# Side-chain chemistry of a minibinder against an Acinetobacter phosphohistidine phosphatase

A binder for this site must cover nonpolar side chains on a set of strands while accommodating the charged residues and exposed backbone around them, which are costly to strip of water. The target is phosphohistidine phosphatase from Acinetobacter, possibly a single domain of it, and the binder is a helical protein of 78 residues.

Target sequence: MDDNSILLGDPVVYRDDIQDSDEIGVVTNACVNNFKVLWNDEPKSKTEIYEHLRPARQDEVDAQCRQVDKNAIT

Starting binder: SLVKRKIRILEKKVEELLRDPGRDPEEVLEEFSRSIGEKNIRIKTYFMRLIILIQENADPRIIRSQYREVVELIRKNN

Folding the sequences together gives this model.
């Protein structure tokens, strides 16, 4: 079921199960199997596998960072 | 003021893009972000959407509306 609709220009974060970063970024290029994302803490876009990303929620945009859902993790 | 400087930079980038619409959107956004030191993701996402609208030759009224949104976001966040 592929209902993850990340498009060029969308705000994204790493999925909650990826522990390395709570940064938020914007999609700068959308390819068949990957995205390029300009993360807020980086000067240049990085290639990301689409499986590692999810759309940022409004609360994450407001906070300027990933907000891991405590109930979903446990 | 800082707001006026950021809006002037935005204006200049839009003018450059209108003259050379084949530019890589990734490069345009990176240059914009670096020029204003912007960390607000909403400003970046709205500017990216403005780039896309210009490059797709969207209705000028839609482009102007999106441009206004970017300006308002800059004002609200400074």
């Amino acid at each position: 079921m592929d209902d993850n609709s990340i498009l060029l220009g969308d705000p994204v974060v790493y999925r909650d199960d990826i522990q390395d970063s709570d940064e938020i970024g914007v999609v700068t290029n959308a390819c068949v199997n990957n995205f390029k994302v300009l993360w807020n803490d980086e000067p240049k876009s990085k290639t990301e596998i689409y499986e590692h990303l999810r759309p940022a929620r409004q609360d994450e945009v407001d906070a300027q960072c990933r907000q891991v859902d405590k109930n979903a993790i446990t | 003021s800082l707001v006026k400087r950021k809006i002037r930079i935005l204006e200049k980038k839009v003018e450059e893009l209108l003259r050379d619409p084949g530019r890589d959107p990734e490069e345009v956004l990176e240059e914009f972000s670096r020029s204003i030191g912007e960390k607000n993701i909403r400003i970046k996402t709205y500017f990216m959407r403005l780039i896309i609208l210009i490059q797709e030759n969207a209705d000028p009224r839609i482009i102007r509306s999106q441009y206004r949104e970017v300006v308002e976001l800059i004002r609200k966040n400074n």

All structures and outcomes here come from computation, and none is measured. Each trial mutates the running best, initially the starting binder. Target residues are identified as such, and all others belong to the binder.

## The strand face and its borders

Trial 1 is L29A+I41L. L29, on helix 2, rests against target L38. I41, on helix 3, nestles among target I24, G25, V26, V61 and Q64, with a backbone hydrogen bond to the last. The prediction is that the pair greatly reduces binding. No reliable pose emerges, so new contacts cannot be assigned. Alanine removes nonpolar surface and leucine moves a branch point, and either might spoil the fit.

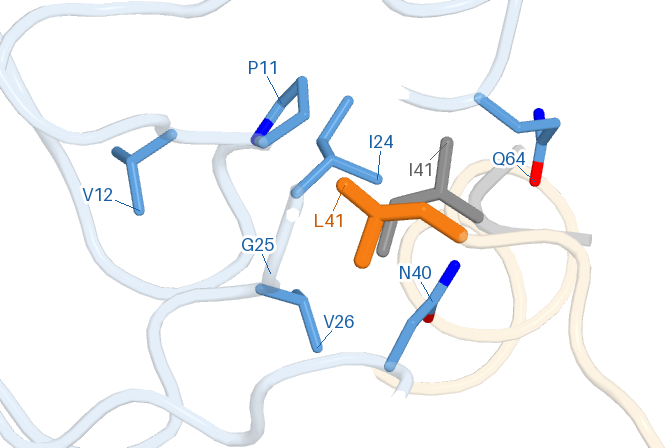
I41L is laid onto the earlier design's pose near target I24, G25, V26 and Q64, with the old side chain gray, the new one orange and target residues blue. Here and below, any dashes link polar atoms that lie close in one sampled model; the discussion ignores those that don't recur across predictions.

Trial 2, K44D+R49K, alters helix 3, where K44 hydrogen-bonds to target N40 and R49 forms a salt bridge with target D10. The predicted interaction suffers severely, and the binder cannot be placed with confidence. A short carboxylate may be a poor substitute for lysine against this acidic protein, although R49K could also contribute.

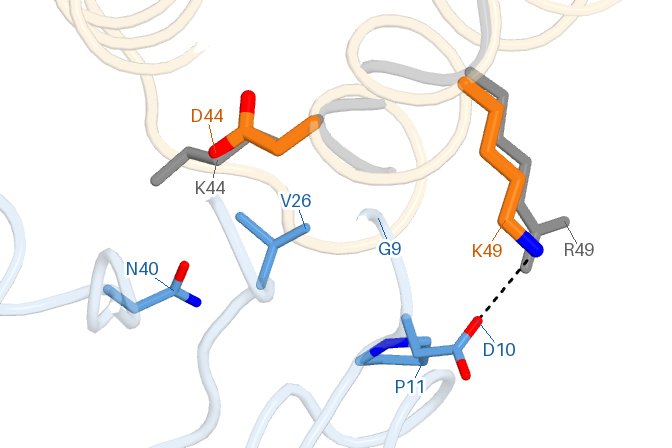
K44D+R49K is shown with target D10, P11, V26 and N40.

Trial 3 is I43V+T45S. I43 has no persistent target contact, while T45 lies against target P11 and V26. The binder's modelled hold tightens, and both mutations enter the running best. V43 stays off the interface, and S45 exchanges the threonine's packing for a hydrogen bond to the backbone of target G9. Losing a methyl group plausibly lets the hydroxyl approach the strand, but neither mutation is tested alone.

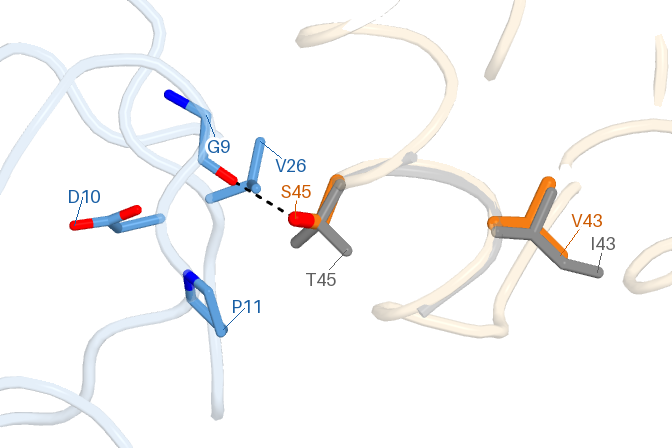
I43V+T45S is shown with target G9, D10, P11 and V26.

Trial 4, I41L+R42E, changes the isoleucine beside target V26 and an arginine that touches target V61 and pairs with target D62. In predicted binding, this is a large step backward from the running best. L41 gains target P11 but loses packing against target V61 and Q64. E42 still touches target V61, now with a negative charge near target D62. Repulsion and shifted packing are both plausible causes.

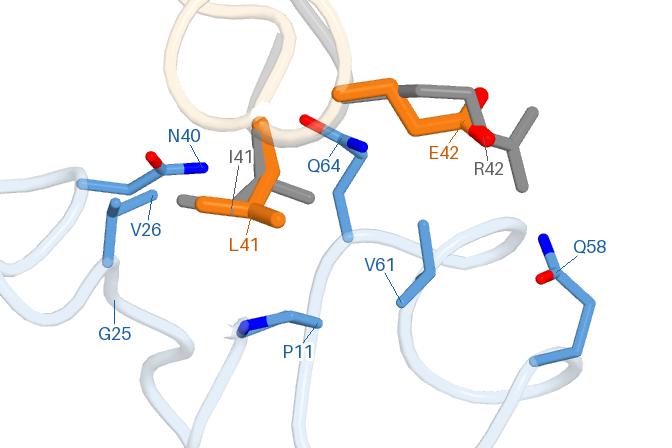
I41L+R42E is shown with target P11, V26, V61 and Q64.

Trial 5 is E26D+S45G. E26, on helix 2, contacts target T28, K36 and S45, forming a salt bridge with the lysine, and binder S45 bonds to target G9. The computed result is reduced binding. D26 retains only target S45 as a partner, G45 merely grazes the strands, and nearby E30 loses its contacts with target K44 and S45. The shortened residues probably cannot sustain the polar network, despite some new contacts along helix 3.

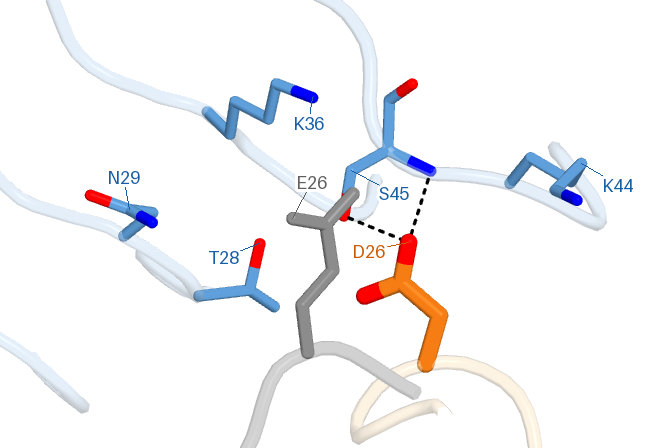
E26D is shown with target T28, K36 and S45.

## Helices 2 and 3 and their surroundings

Trial 6, R42N+V43I, replaces the arginine facing target V61 and D62 and restores isoleucine at a position without steady contacts. The modelled interaction suffers. N42 keeps its contact with target V61 but forms no salt bridge, and I43 remains unengaged. A short polar side chain may suit this spot poorly, or the reversion may undo part of the earlier gain.

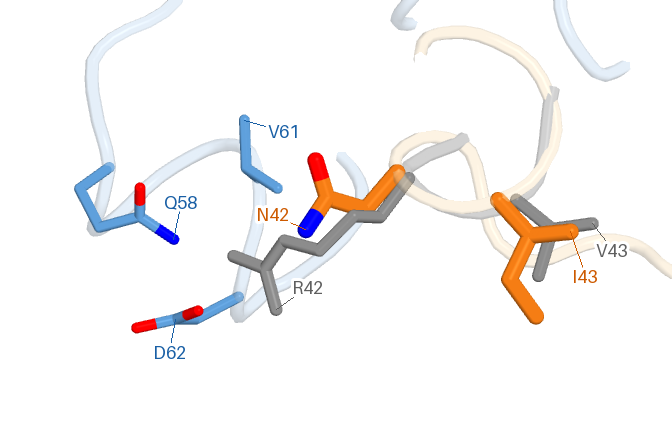
R42N+V43I is shown with target Q58, V61 and D62.

Trial 7 is E30Q+I41E. E30 lies against target L38 and K44 and hydrogen-bonds to the side chain and backbone of target S45, while I41 covers the patch around target V26. The predicted hold loosens sharply, leaving no dependable pose. The cost of burying a carboxylate among nonpolar groups is a likely cause, and the share of E30Q is unknown.

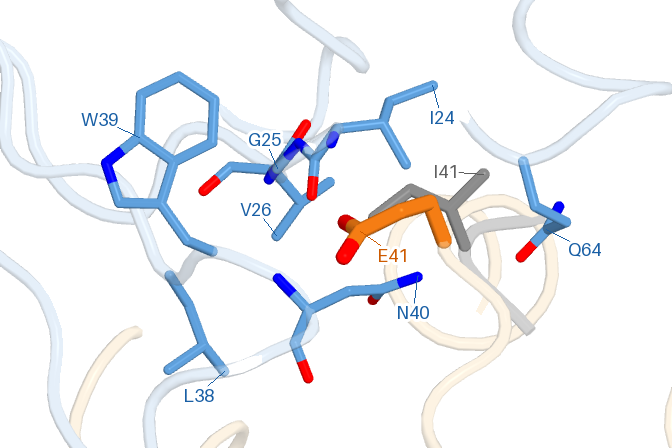
I41E is laid onto the earlier design's pose near target I24, G25, V26 and Q64.

Trial 8, E30F+I41M, replaces the same partners of target S45 and V26 with nonpolar residues. Computed binding falls far below that of the running best, again without a trustworthy pose. Phenylalanine cannot reproduce the glutamate's hydrogen bonds, and flexible methionine may fit less well than β-branched isoleucine.

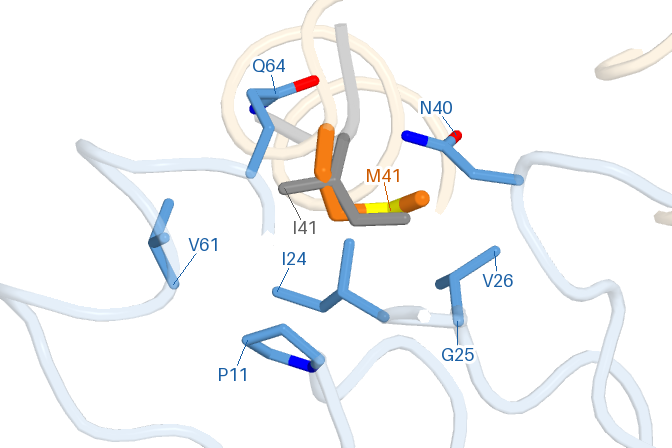
I41M is shown with target I24, V26, V61 and Q64.

Trial 9 is I36S+R68E, on helices 2 and 4, where neither original residue consistently touches the target. The pair is predicted to enhance binding and is carried forward. Neither new residue makes a steady contact either, although R42 gains a hydrogen bond to target Q58. The effect is presumably indirect, as contacts at the mutated positions do not explain it.

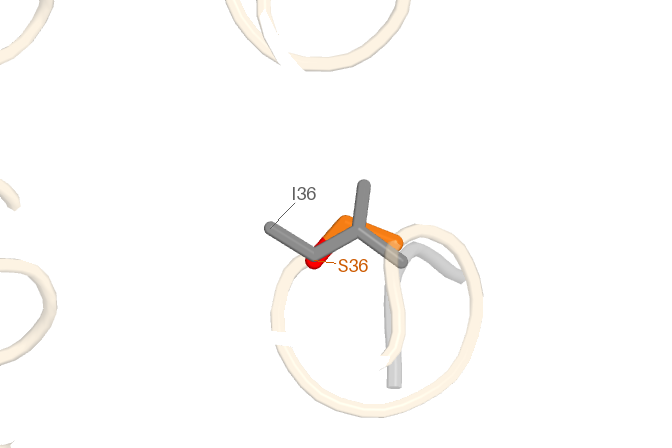
I36S is shown with no target residue close enough to draw.

Trial 10, E30K+R42I, replaces the glutamate bonded to target S45 and the arginine engaging target Q58, V61 and D62. The predicted interaction is essentially unaffected, and the running best stands. K30 touches target L38 and bonds to the backbone of target P43, while I42 covers target V61. E26 loses its salt bridge but gains hydrogen bonds to target T28 and the backbone of target S45. Retained packing and new hydrogen bonds may offset the missing ion pairs.

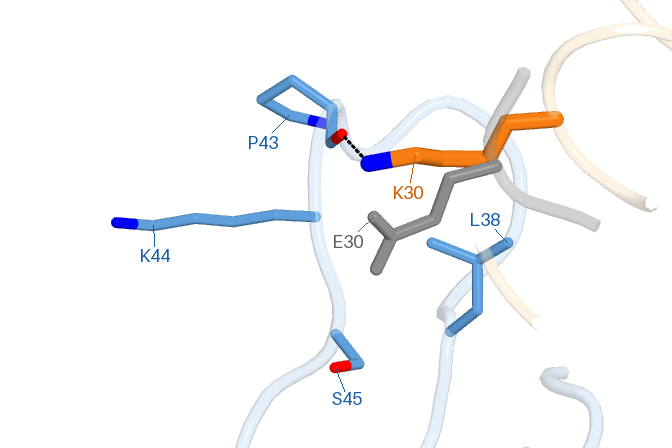
E30K is shown with target L38, P43, K44 and S45.

## The connecting loop and its flanking helices

Trial 11, K39Q+N40S, falls in the loop before helix 3. The backbone of K39 bonds to target N40, and binder N40 only brushes target Q64. The modelled hold is about unchanged, and the pair is not kept. Q39 bonds through its backbone to target N40 and Q64, S40 remains peripheral, and R42 loses its bond to target Q58. Reliance on main-chain contacts would explain the loop's tolerance.

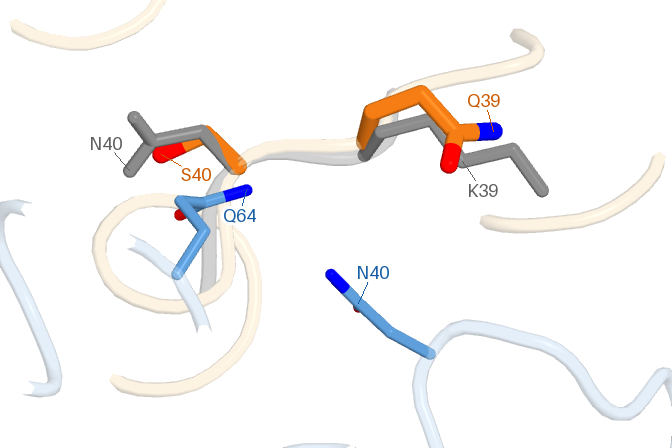
K39Q+N40S is shown with target N40 and Q64.

Trial 12, R42D+S45Q, changes the arginine paired with target D62 and the serine bonded to target G9. For predicted binding, this is a major step backward. D42 makes only glancing contacts, and Q45 rests on target P11 without the backbone bond. Aspartate probably offers too little nonpolar surface and an unfavorable charge, while glutamine may be too long for the serine's niche.

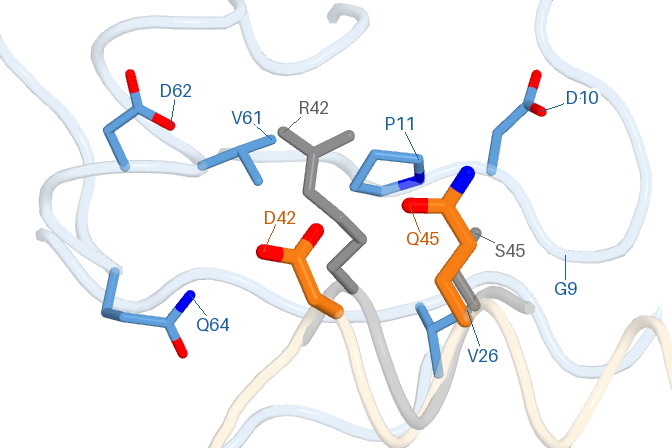
R42D+S45Q is shown with target G9, P11, V61 and D62.

Trial 13 is E26W+L29W. E26 meets target T28, K36 and S45, and L29 here touches target V26 and L38. The calculation indicates greatly reduced binding and yields no credible placement. Bulky indole rings on successive turns may keep helix 2 from settling against the strands.

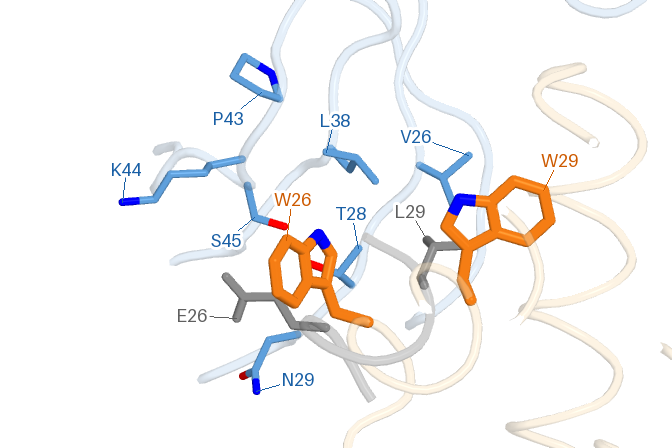
E26W+L29W is shown with target V26, T28, L38 and S45.

Trial 14, S33V+Y46N, changes residues on helices 2 and 3 that lack lasting target contacts. The predicted interaction benefits, and both mutations join the running best. V33 just reaches target L38, while N46 has no steady partner on the target. Valine may extend the nonpolar face of helix 2, but so faint a contact does not establish the cause.

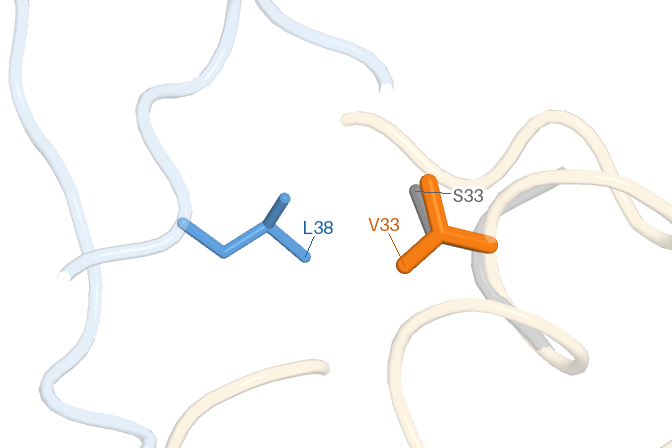
S33V is shown with target L38.

## The rim, the scaffold and the central patch

Trial 15, E26H+K44T, replaces the glutamate paired with target K36 and the lysine bonded to target N40. The computed hold loosens. H26 touches only target T28, T44 skims target V26, and R42 loses its bond to target Q58. These losses probably outweigh a regained salt bridge between R49 and target D10.

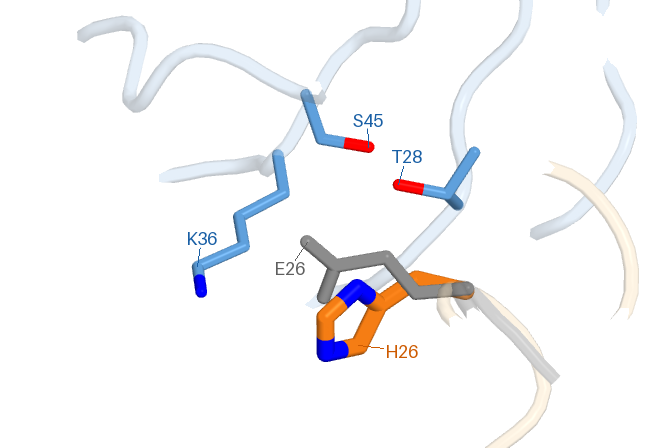
E26H is shown with target T28, K36 and S45.

Trial 16, R23Q+R61K, alters arginines in a loop and in helix 4, neither in regular contact with the target. Predicted binding shows neither a clear gain nor a loss, so the running best stays. The replacements are likewise unengaged, which probably explains the result.

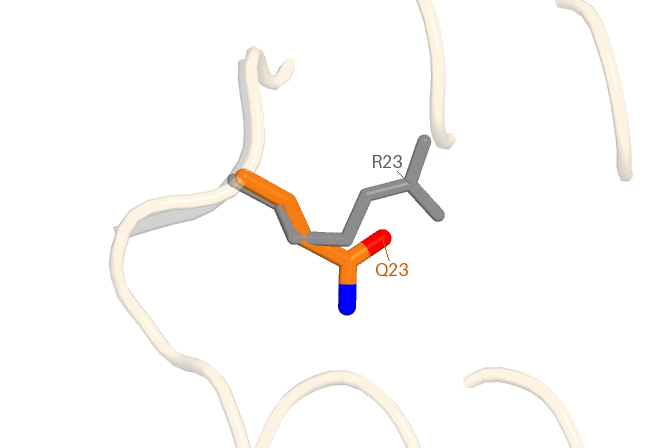
R23Q is shown with no target residue near enough to include.

Trial 17 is K39D+I41L. K39 bonds through its backbone to target N40, and I41 spans the patch from target I24 to target V61 and Q64. The prediction is reduced binding. D39 preserves the backbone bond and adds another to target Q64, while R42 loses target Q58. As in trial 4, L41 trades packing on target V61 and Q64 for target P11. This recurring shift suggests that branching matters at position 41, although the added negative charge may contribute.

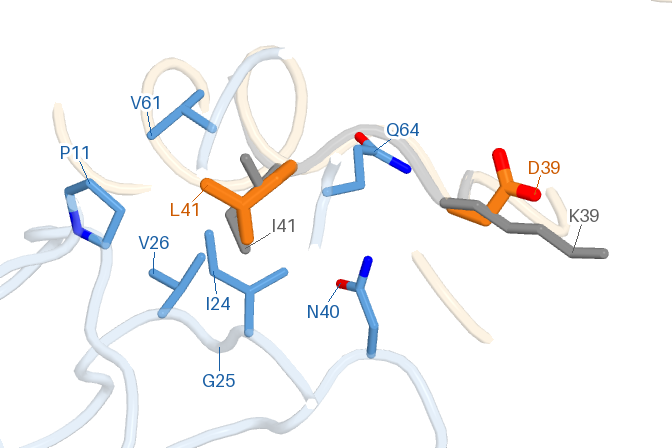
K39D+I41L is shown with target P11, V26, N40, V61 and Q64.

Trial 18 is V3A+I52V. V3, on helix 1, has no stable target contact, and I52, on helix 3, leans on target L8. The modelled interaction is largely unaffected, and the pair is not retained. A3 stays uninvolved, V52 still reaches target L8, and E26 gains a hydrogen bond to target S45. A smaller branched side chain appears sufficient at this edge.

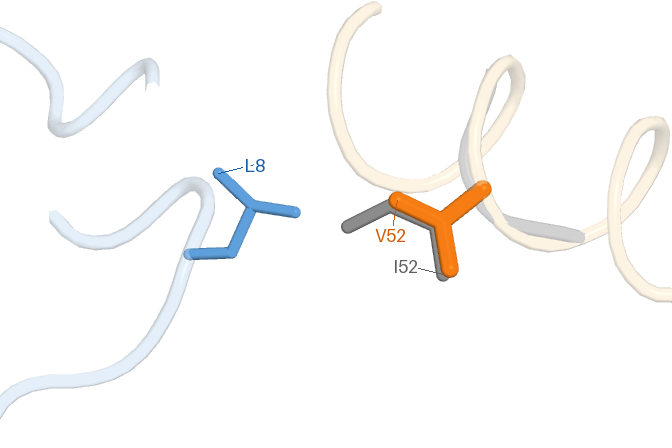
I52V is shown with target L8.

## The interface as a whole

The best design overall is that of trial 14, carrying S33V+I36S+I43V+T45S+Y46N+R68E. Its interface is modelled with confidence, and its predicted binding is far better than that of the starting binder.

Final binder: SLVKRKIRILEKKVEELLRDPGRDPEEVLEEFVRSSGEKNIRVKSNFMRLIILIQENADPRIIRSQYEEVVELIRKNN

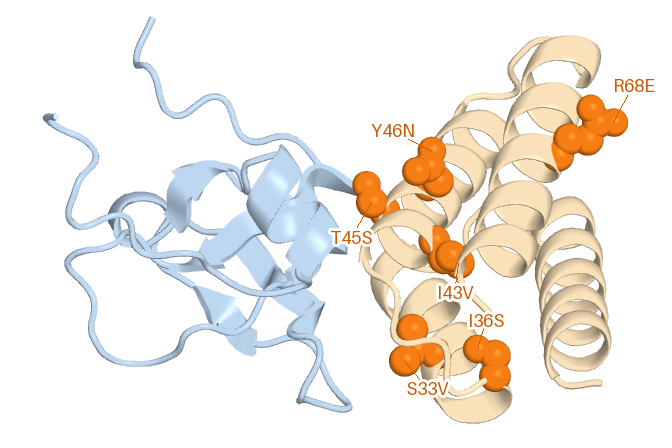
The final complex is shown with the target pale blue, the binder pale orange and the side chains that differ from the start as orange spheres.

Because the mutations come in pairs, preferences at single positions remain inferences. On helix 3, the predictions favor isoleucine at 41, between target V26 and V61, and a small hydroxyl at 45 for the backbone of target G9. Arginine at 42 suits target Q58, V61 and D62, although isoleucine is tolerated alongside E30K. Lysine at 44 reaches target N40. Nonpolar residues cover target L8: the unvaried M48, and isoleucine or valine at 52.

On helix 2, the predictions favor glutamate at 26, leucine at 29 against target L38, and a long side chain at 30 that can hydrogen-bond to the neighboring target loop. Position 39 contributes through its backbone and accepts glutamine. Positions with little or no target contact also merit variation, since they supply several of the retained mutations. The predictions disfavor designs that replace I41, even with leucine, or that carry acids at 42 or 44, glycine or glutamine at 45, aspartate or histidine at 26, or tryptophans at both 26 and 29.